Mutating a helical minibinder against an HNH endonuclease

The binder covers a patch of an Enterobacteriaceae HNH endonuclease where a strand bearing hydrophobic side chains lies between two polar regions. On one side are acidic residues in and near a loop. On the other, a helix ends in a pair of histidines followed by a glutamate.

Target sequence: MKQWRDDIKRFFATYFMINYETGMLEWIDGGEVKTRDDAYGNPMIRYGTRDYYLKYVIWFLHHEVQATKKIIFRDGNKRNCDPNNLLLEI

Starting binder sequence: MTKEEDAQRYFGQARELLAQIPDAIEAGESGRVSPEDAASSVRRLARRLLHKTQQFRRRQARQ

Computed backbone of the complex, before any changes:
Amino acid sequence: MKQWRDDIKRFFATYFMINYETGMLEWIDGGEVKTRDDAYGNPMIRYGTRDYYLKYVIWFLHHEVQATKKIIFRDGNKRNCDPNNLLLEI
Amino acid sequence: MTKEEDAQRYFGQARELLAQIPDAIEAGESGRVSPEDAASSVRRLARRLLHKTQQFRRRQARQ
Repeated sequence: MKQWRDDIKRFFATYFMINYETGMLEWIDGGEVKTRDDAYGNPMIRYGTRDYYLKYVIWFLHHEVQATKKIIFRDGNKRNCDPNNLLLEI
Repeated sequence: MTKEEDAQRYFGQARELLAQIPDAIEAGESGRVSPEDAASSVRRLARRLLHKTQQFRRRQARQ
């Protein structure tokens, strides 16, 4: 997996919070971080000129390191990005 | 990372955030920023600390 630039990681860690009840992101100052889906229904967030998959952002925030492998979903629901539902594929 | 190492990292992060709160308060008291802006800064630090604590507790607990 390719590492994000340090400024991107710093922005995510500074301005986002995980809502552990919904499996979604909130801004540090309040309000939900909007998501949009890719063609397959995977939630993404927009930052700058790029989209970032929600599961990878939540993984990074929760574990404080970027995922090293593909993230799969324990319950098979790609809309459930609660960290406890995220597993690294072997 | 072991649970013990993760705990020590969390304690450092929490201490760093807590150390910033007196400075935010003093900025409001001295008039360098408005009382509203000072309160907003304190709120942001508190929310960040809460989030770090939730992250830590979730990582320590088995689900």

Every structure and every effect on binding described here is computed, not measured.

The binder's second helix supplies most of the starting interface. Its Arg43, Arg44 and Arg47 face the target's stretch from Glu26 to Asp29, its His51 lies against the strand, and its Arg58 and Arg59 reach the target's Tyr20 and His62, respectively. From the first helix, Arg9 and Gln13 engage the target's Glu64. Each design makes one mutation in the incumbent, the best binder so far.

With methionine in place of His51, the design ranks far lower than the start. The histidine rests against the target's Met17 and Ile18 and hydrogen-bonds to the Ile18 backbone. Methionine cannot donate such a bond, which may be why the model finds no reliable placement for this binder.

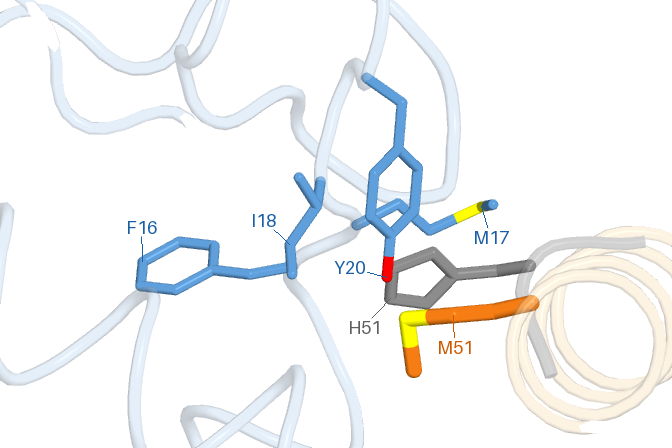
Methionine (orange) in place of binder His51 (gray), with target Phe16, Met17, Ile18 and Tyr20 in blue. Each close-up shows one of several predicted models, with close polar atoms joined by dashes; a bond that most other predictions lack is treated as absent in the text.

Serine in place of Gln63 leaves the ranking essentially unchanged, and the incumbent stays. Neither side chain holds a lasting contact from the binder's tail, although its Arg58 now touches the target's His62.

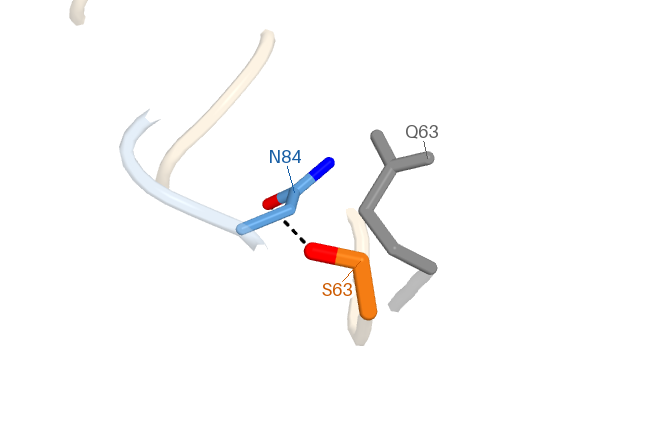
Serine in place of Gln63, with target Asn84.

Tyrosine in place of Gln55 is strongly disfavored by the calculation. The glutamine hydrogen-bonds to the backbone of the target's Leu61, whereas the mutant cannot be positioned with confidence. An aromatic ring may be too bulky here.

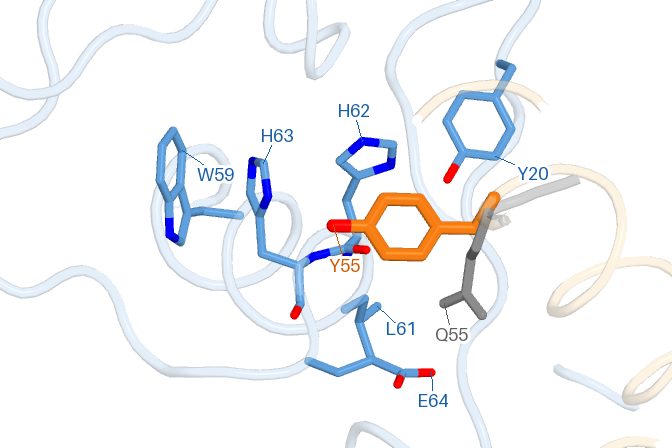
Tyrosine in place of Gln55, overlaid on the earlier pose near target Tyr20, Leu61 and His62.

Putting leucine in place of Arg47 makes the design much less likely to bind, by the model. Arginine lies against the target's Met17, forms a salt bridge with Glu26 and hydrogen-bonds to the Ile28 backbone. Leucine is shorter and can offer only hydrophobic contact, and no convincing bound arrangement emerges.

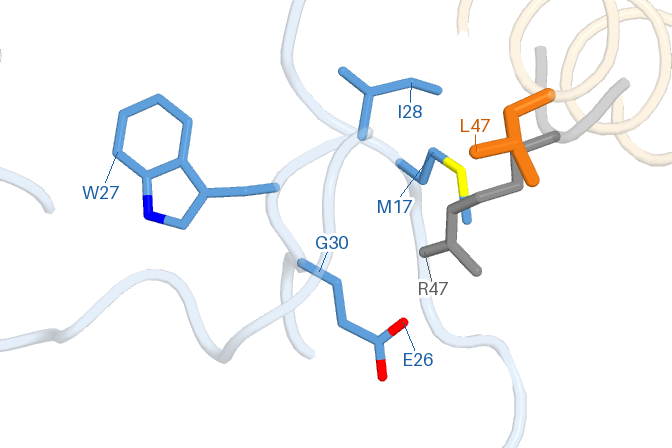
Leucine in place of Arg47, with target Met17, Glu26 and Ile28.

Glutamine in place of Arg62 comes out ahead in the prediction, and this design becomes the incumbent. The arginine has no stable partner, but glutamine hydrogen-bonds to the target's His62 and Asn84. Its amide can both donate and accept, which plausibly helps fasten the end of the second helix.

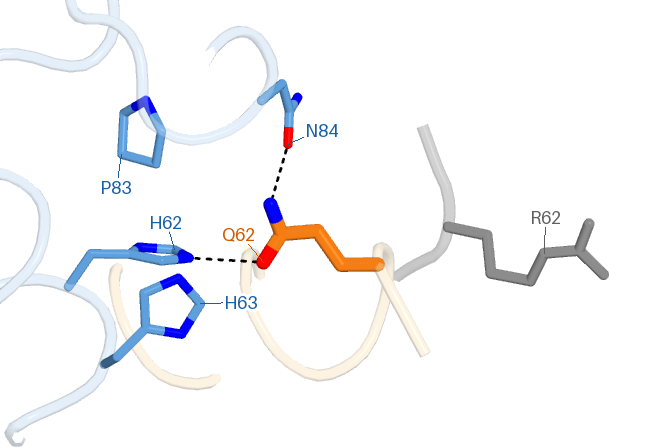
Glutamine in place of binder Arg62, with target His62, His63, Pro83 and Asn84.

Predicted affinity decreases with leucine in place of Arg43. The hydrogen bond to the backbone of the target's Asp29 disappears, and leucine finds nothing to replace it, a likely reason for the loss. Nearby, the binder's Arg48 takes over from Arg44 against the target's Ile28.

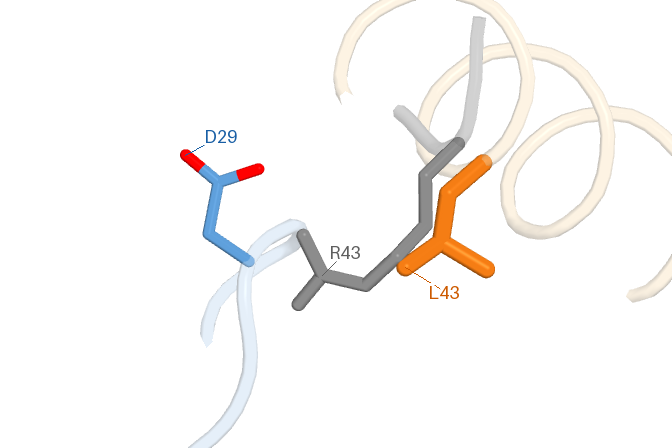
Leucine in place of Arg43, with target Asp29.

Lysine in place of Arg44 ranks lower. It keeps the salt bridge to the target's Asp29 but loses contact with Ile28, even as the binder's Arg48 reaches that residue and its Arg47 bonds to the target's Trp27 backbone. Charge alone seems insufficient, perhaps because arginine's broad, flat tip also provides a packing surface.

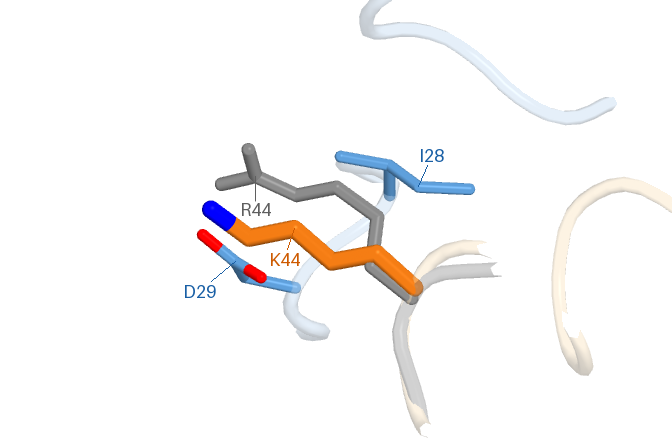
Lysine in place of Arg44, with target Ile28 and Asp29.

A design with tryptophan in place of Gln54 comes out behind in the prediction. Glutamine rests on the target's Tyr20, and the larger ring spreads to Asn19 and Glu21 as well. Neighboring binder residues gain contacts with Tyr20, but His51 no longer packs against the target's Ile18. The added surface may not repay that disturbance at the center.

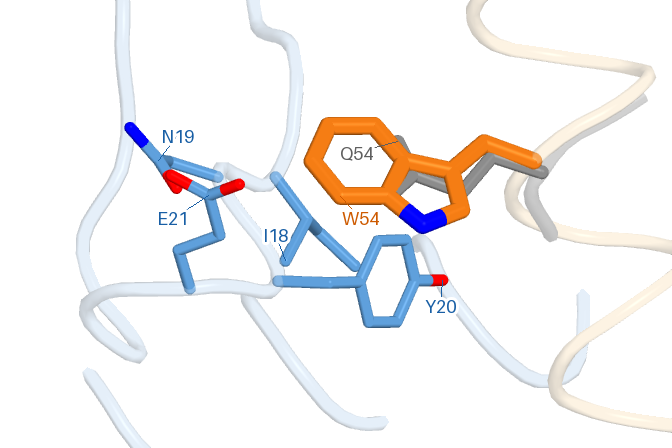
Tryptophan in place of Gln54, with target Ile18, Asn19, Tyr20 and Glu21.

With alanine in place of Gln55, predicted affinity increases, and the mutation joins Gln62 in the incumbent. Alanine gives up the bond to the target's Leu61 backbone and only grazes Tyr20 and His62, while the binder's Arg59 gains a salt bridge to the target's Glu64. Taken with the tyrosine result, this suggests that a small residue lets the helix settle more comfortably.

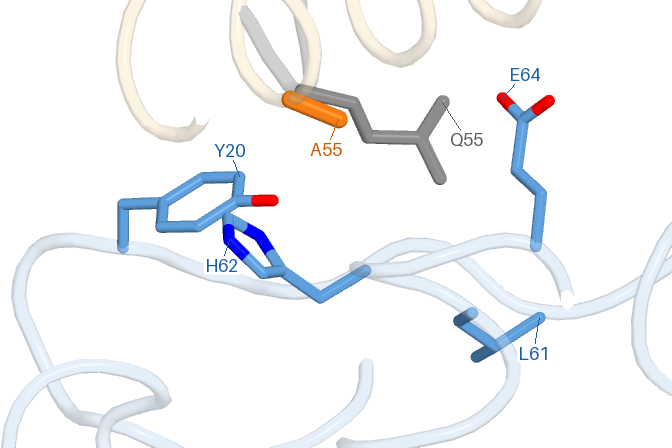
Alanine in place of Gln55, with target Tyr20, Leu61, His62 and Glu64.

Tryptophan in place of Arg47 ranks far lower than the new incumbent. It still covers the target's Met17 and Ile28, but the Glu26 salt bridge and the Ile28 backbone bond are gone, and the binder's Arg43 releases the target's Asp29. As with leucine, hydrophobic surface appears to be no substitute for arginine's polar interactions.

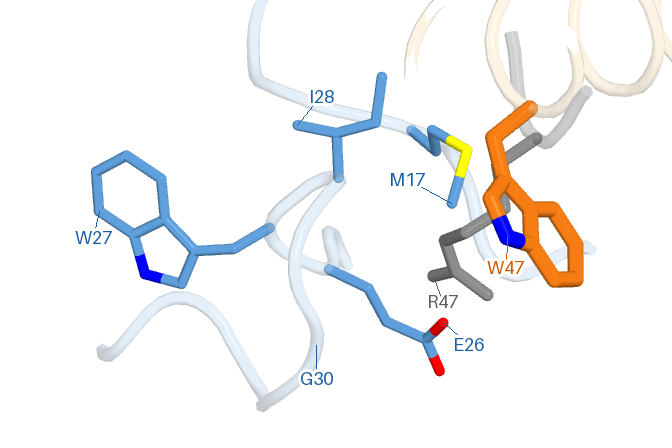
Tryptophan in place of Arg47, with target Met17, Glu26 and Ile28.

The calculation disfavors arginine in place of His51. The longer side chain keeps contact with the target's Met17 but leaves Ile18, bonding instead to the backbone at Ala13 and Phe16. Elsewhere, the target's Glu64 loses its salt bridge and hydrogen bond to the first helix, and Asp29 loses the binder's Arg43. These losses probably outweigh the contacts gained.

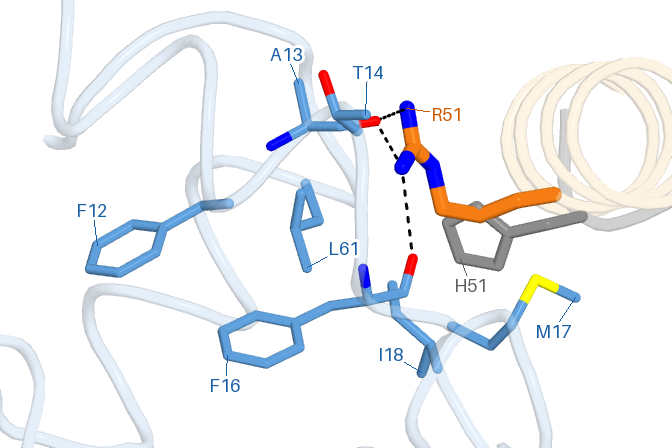
Arginine in place of His51, with target Ala13, Phe16, Met17 and Ile18.

Tyrosine in place of His51 is less likely to bind, by the model. The ring stays on the target's Met17, but its hydrogen bond goes to the Leu61 backbone and Ile18 is left out. Histidine's compact ring seems particularly suited to lying on the strand while bonding to its backbone.

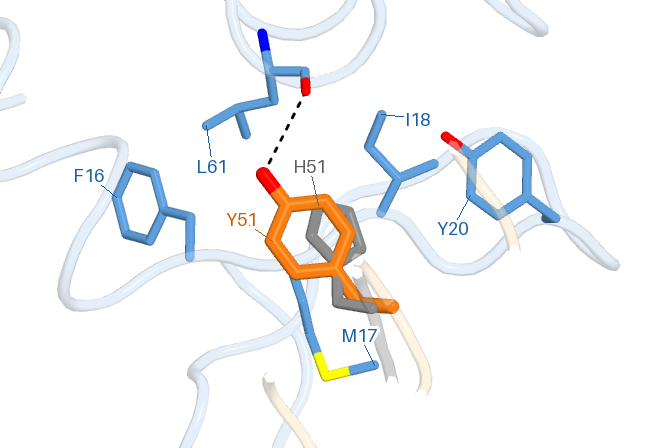
Tyrosine in place of His51, with target Met17, Ile18 and Leu61.

With tyrosine in place of Arg58, the design ranks lower. Contact with the target's Tyr20 survives, while the packing against His62 and the salt bridge to Asp82 are lost. The rigid ring finds no new partner in exchange.

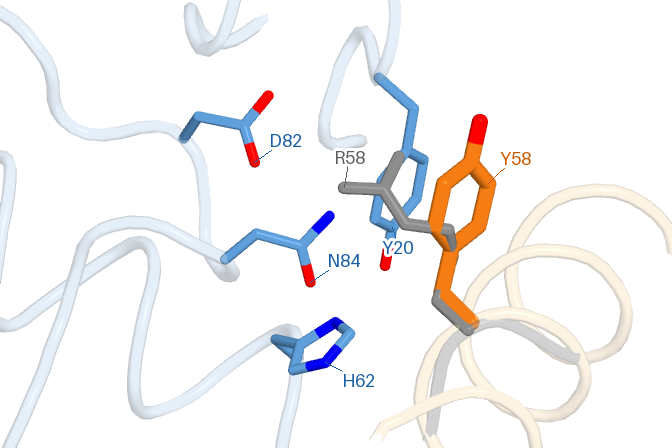
Tyrosine in place of Arg58, with target Tyr20, His62 and Asp82.

Tyrosine in place of Arg59 sharply decreases predicted affinity. Arginine lies along the target's His62, bonds to its backbone and pairs with Glu64, whereas the mutant's position on the target is uncertain. A positive charge probably suits this helix end, where backbone carbonyls sit beside an acidic side chain.

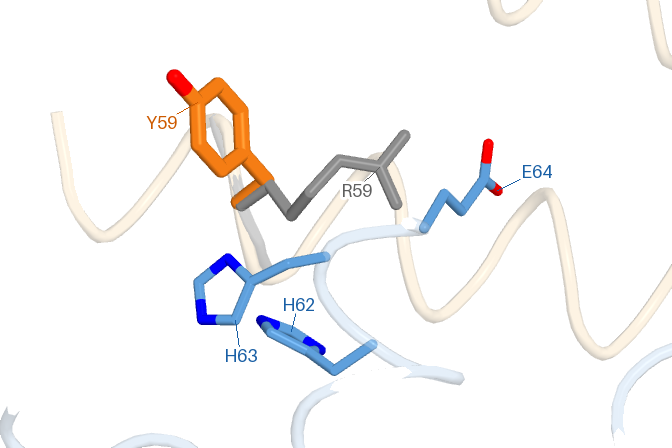
Tyrosine in place of Arg59, overlaid on the earlier pose near target His62, His63 and Glu64.

Serine in place of Arg58 is favored by the calculation and enters the incumbent. Like tyrosine, it keeps only the contact with the target's Tyr20, so losing the Asp82 salt bridge cannot by itself explain tyrosine's result. Small size may help, but the contacts do not account for the gain.

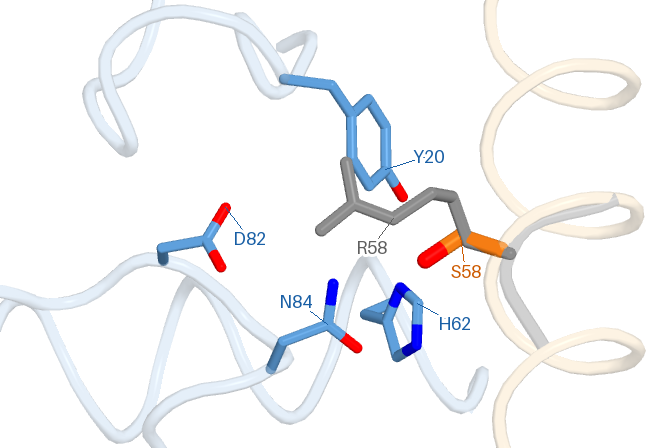
Serine in place of Arg58, with target Tyr20, His62 and Asp82.

Histidine in place of Lys52 falls behind in the prediction. A salt bridge to the target's Glu64 becomes a hydrogen bond, and the binder's Arg48 loses its bond to the target's Thr14 backbone. Histidine, being mostly neutral, is presumably a poorer partner for the carboxylate.

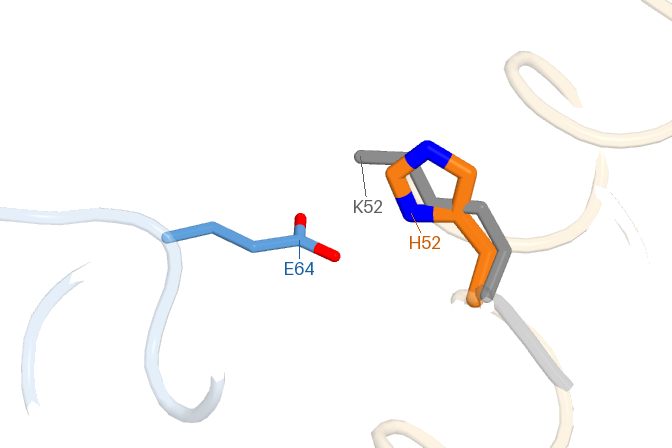
Histidine in place of Lys52, with target Glu64.

Glutamate in place of Arg44 ranks lower. It preserves packing against the target's Ile28 but forfeits the Asp29 salt bridge, bringing like charges near each other. Lysine keeps the bridge and loses the packing, so this position appears to need both.

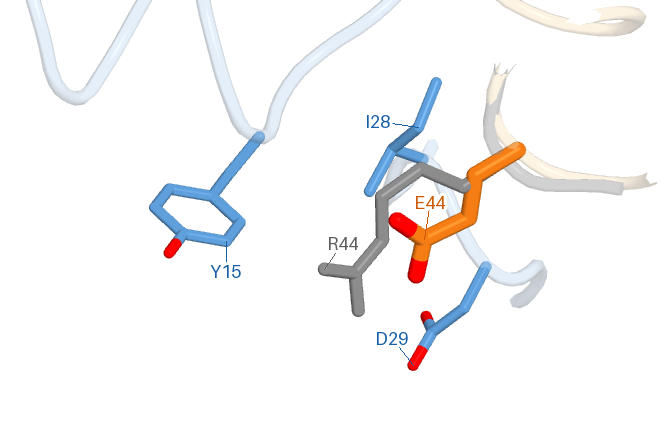
Glutamate in place of Arg44, with target Tyr15, Ile28 and Asp29.

The best design overall carries alanine in place of Gln55, serine in place of Arg58 and glutamine in place of Arg62. It ranks far higher than the start, and its interface is predicted with confidence.

Final binder sequence: MTKEEDAQRYFGQARELLAQIPDAIEAGESGRVSPEDAASSVRRLARRLLHKTQAFRSRQAQQ

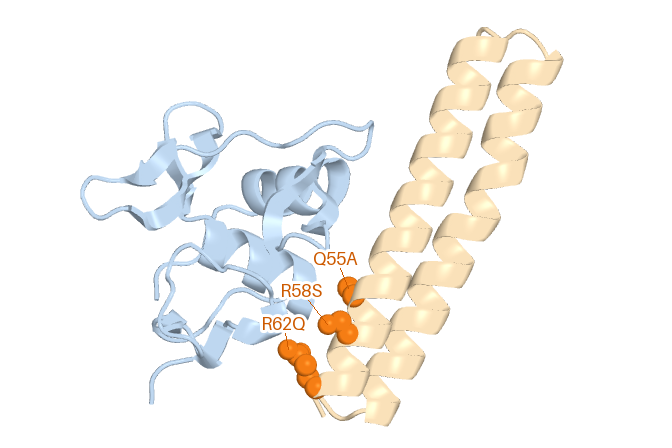
The final complex, with the target in pale blue, the binder in pale orange and the side chains that differ from the start as orange spheres.

Against this target, the predictions favor a helix anchored by Arg47, His51 and Arg59, each combining packing with a hydrogen bond to the target's backbone. They also favor arginine at binder positions 43 and 44, facing the target's Ile28 and Asp29, and lysine at 52, which joins the binder's Arg9, Gln13 and Arg59 around the target's Glu64. Toward the end of the helix, they prefer small side chains at 55 and 58 and a hydrogen-bonding amide at 62. The changes to avoid, by the model, are replacing His51, removing positive charge opposite the target's Glu26, Asp29 or Glu64, and putting large aromatic rings at binder positions 54, 55 or 58.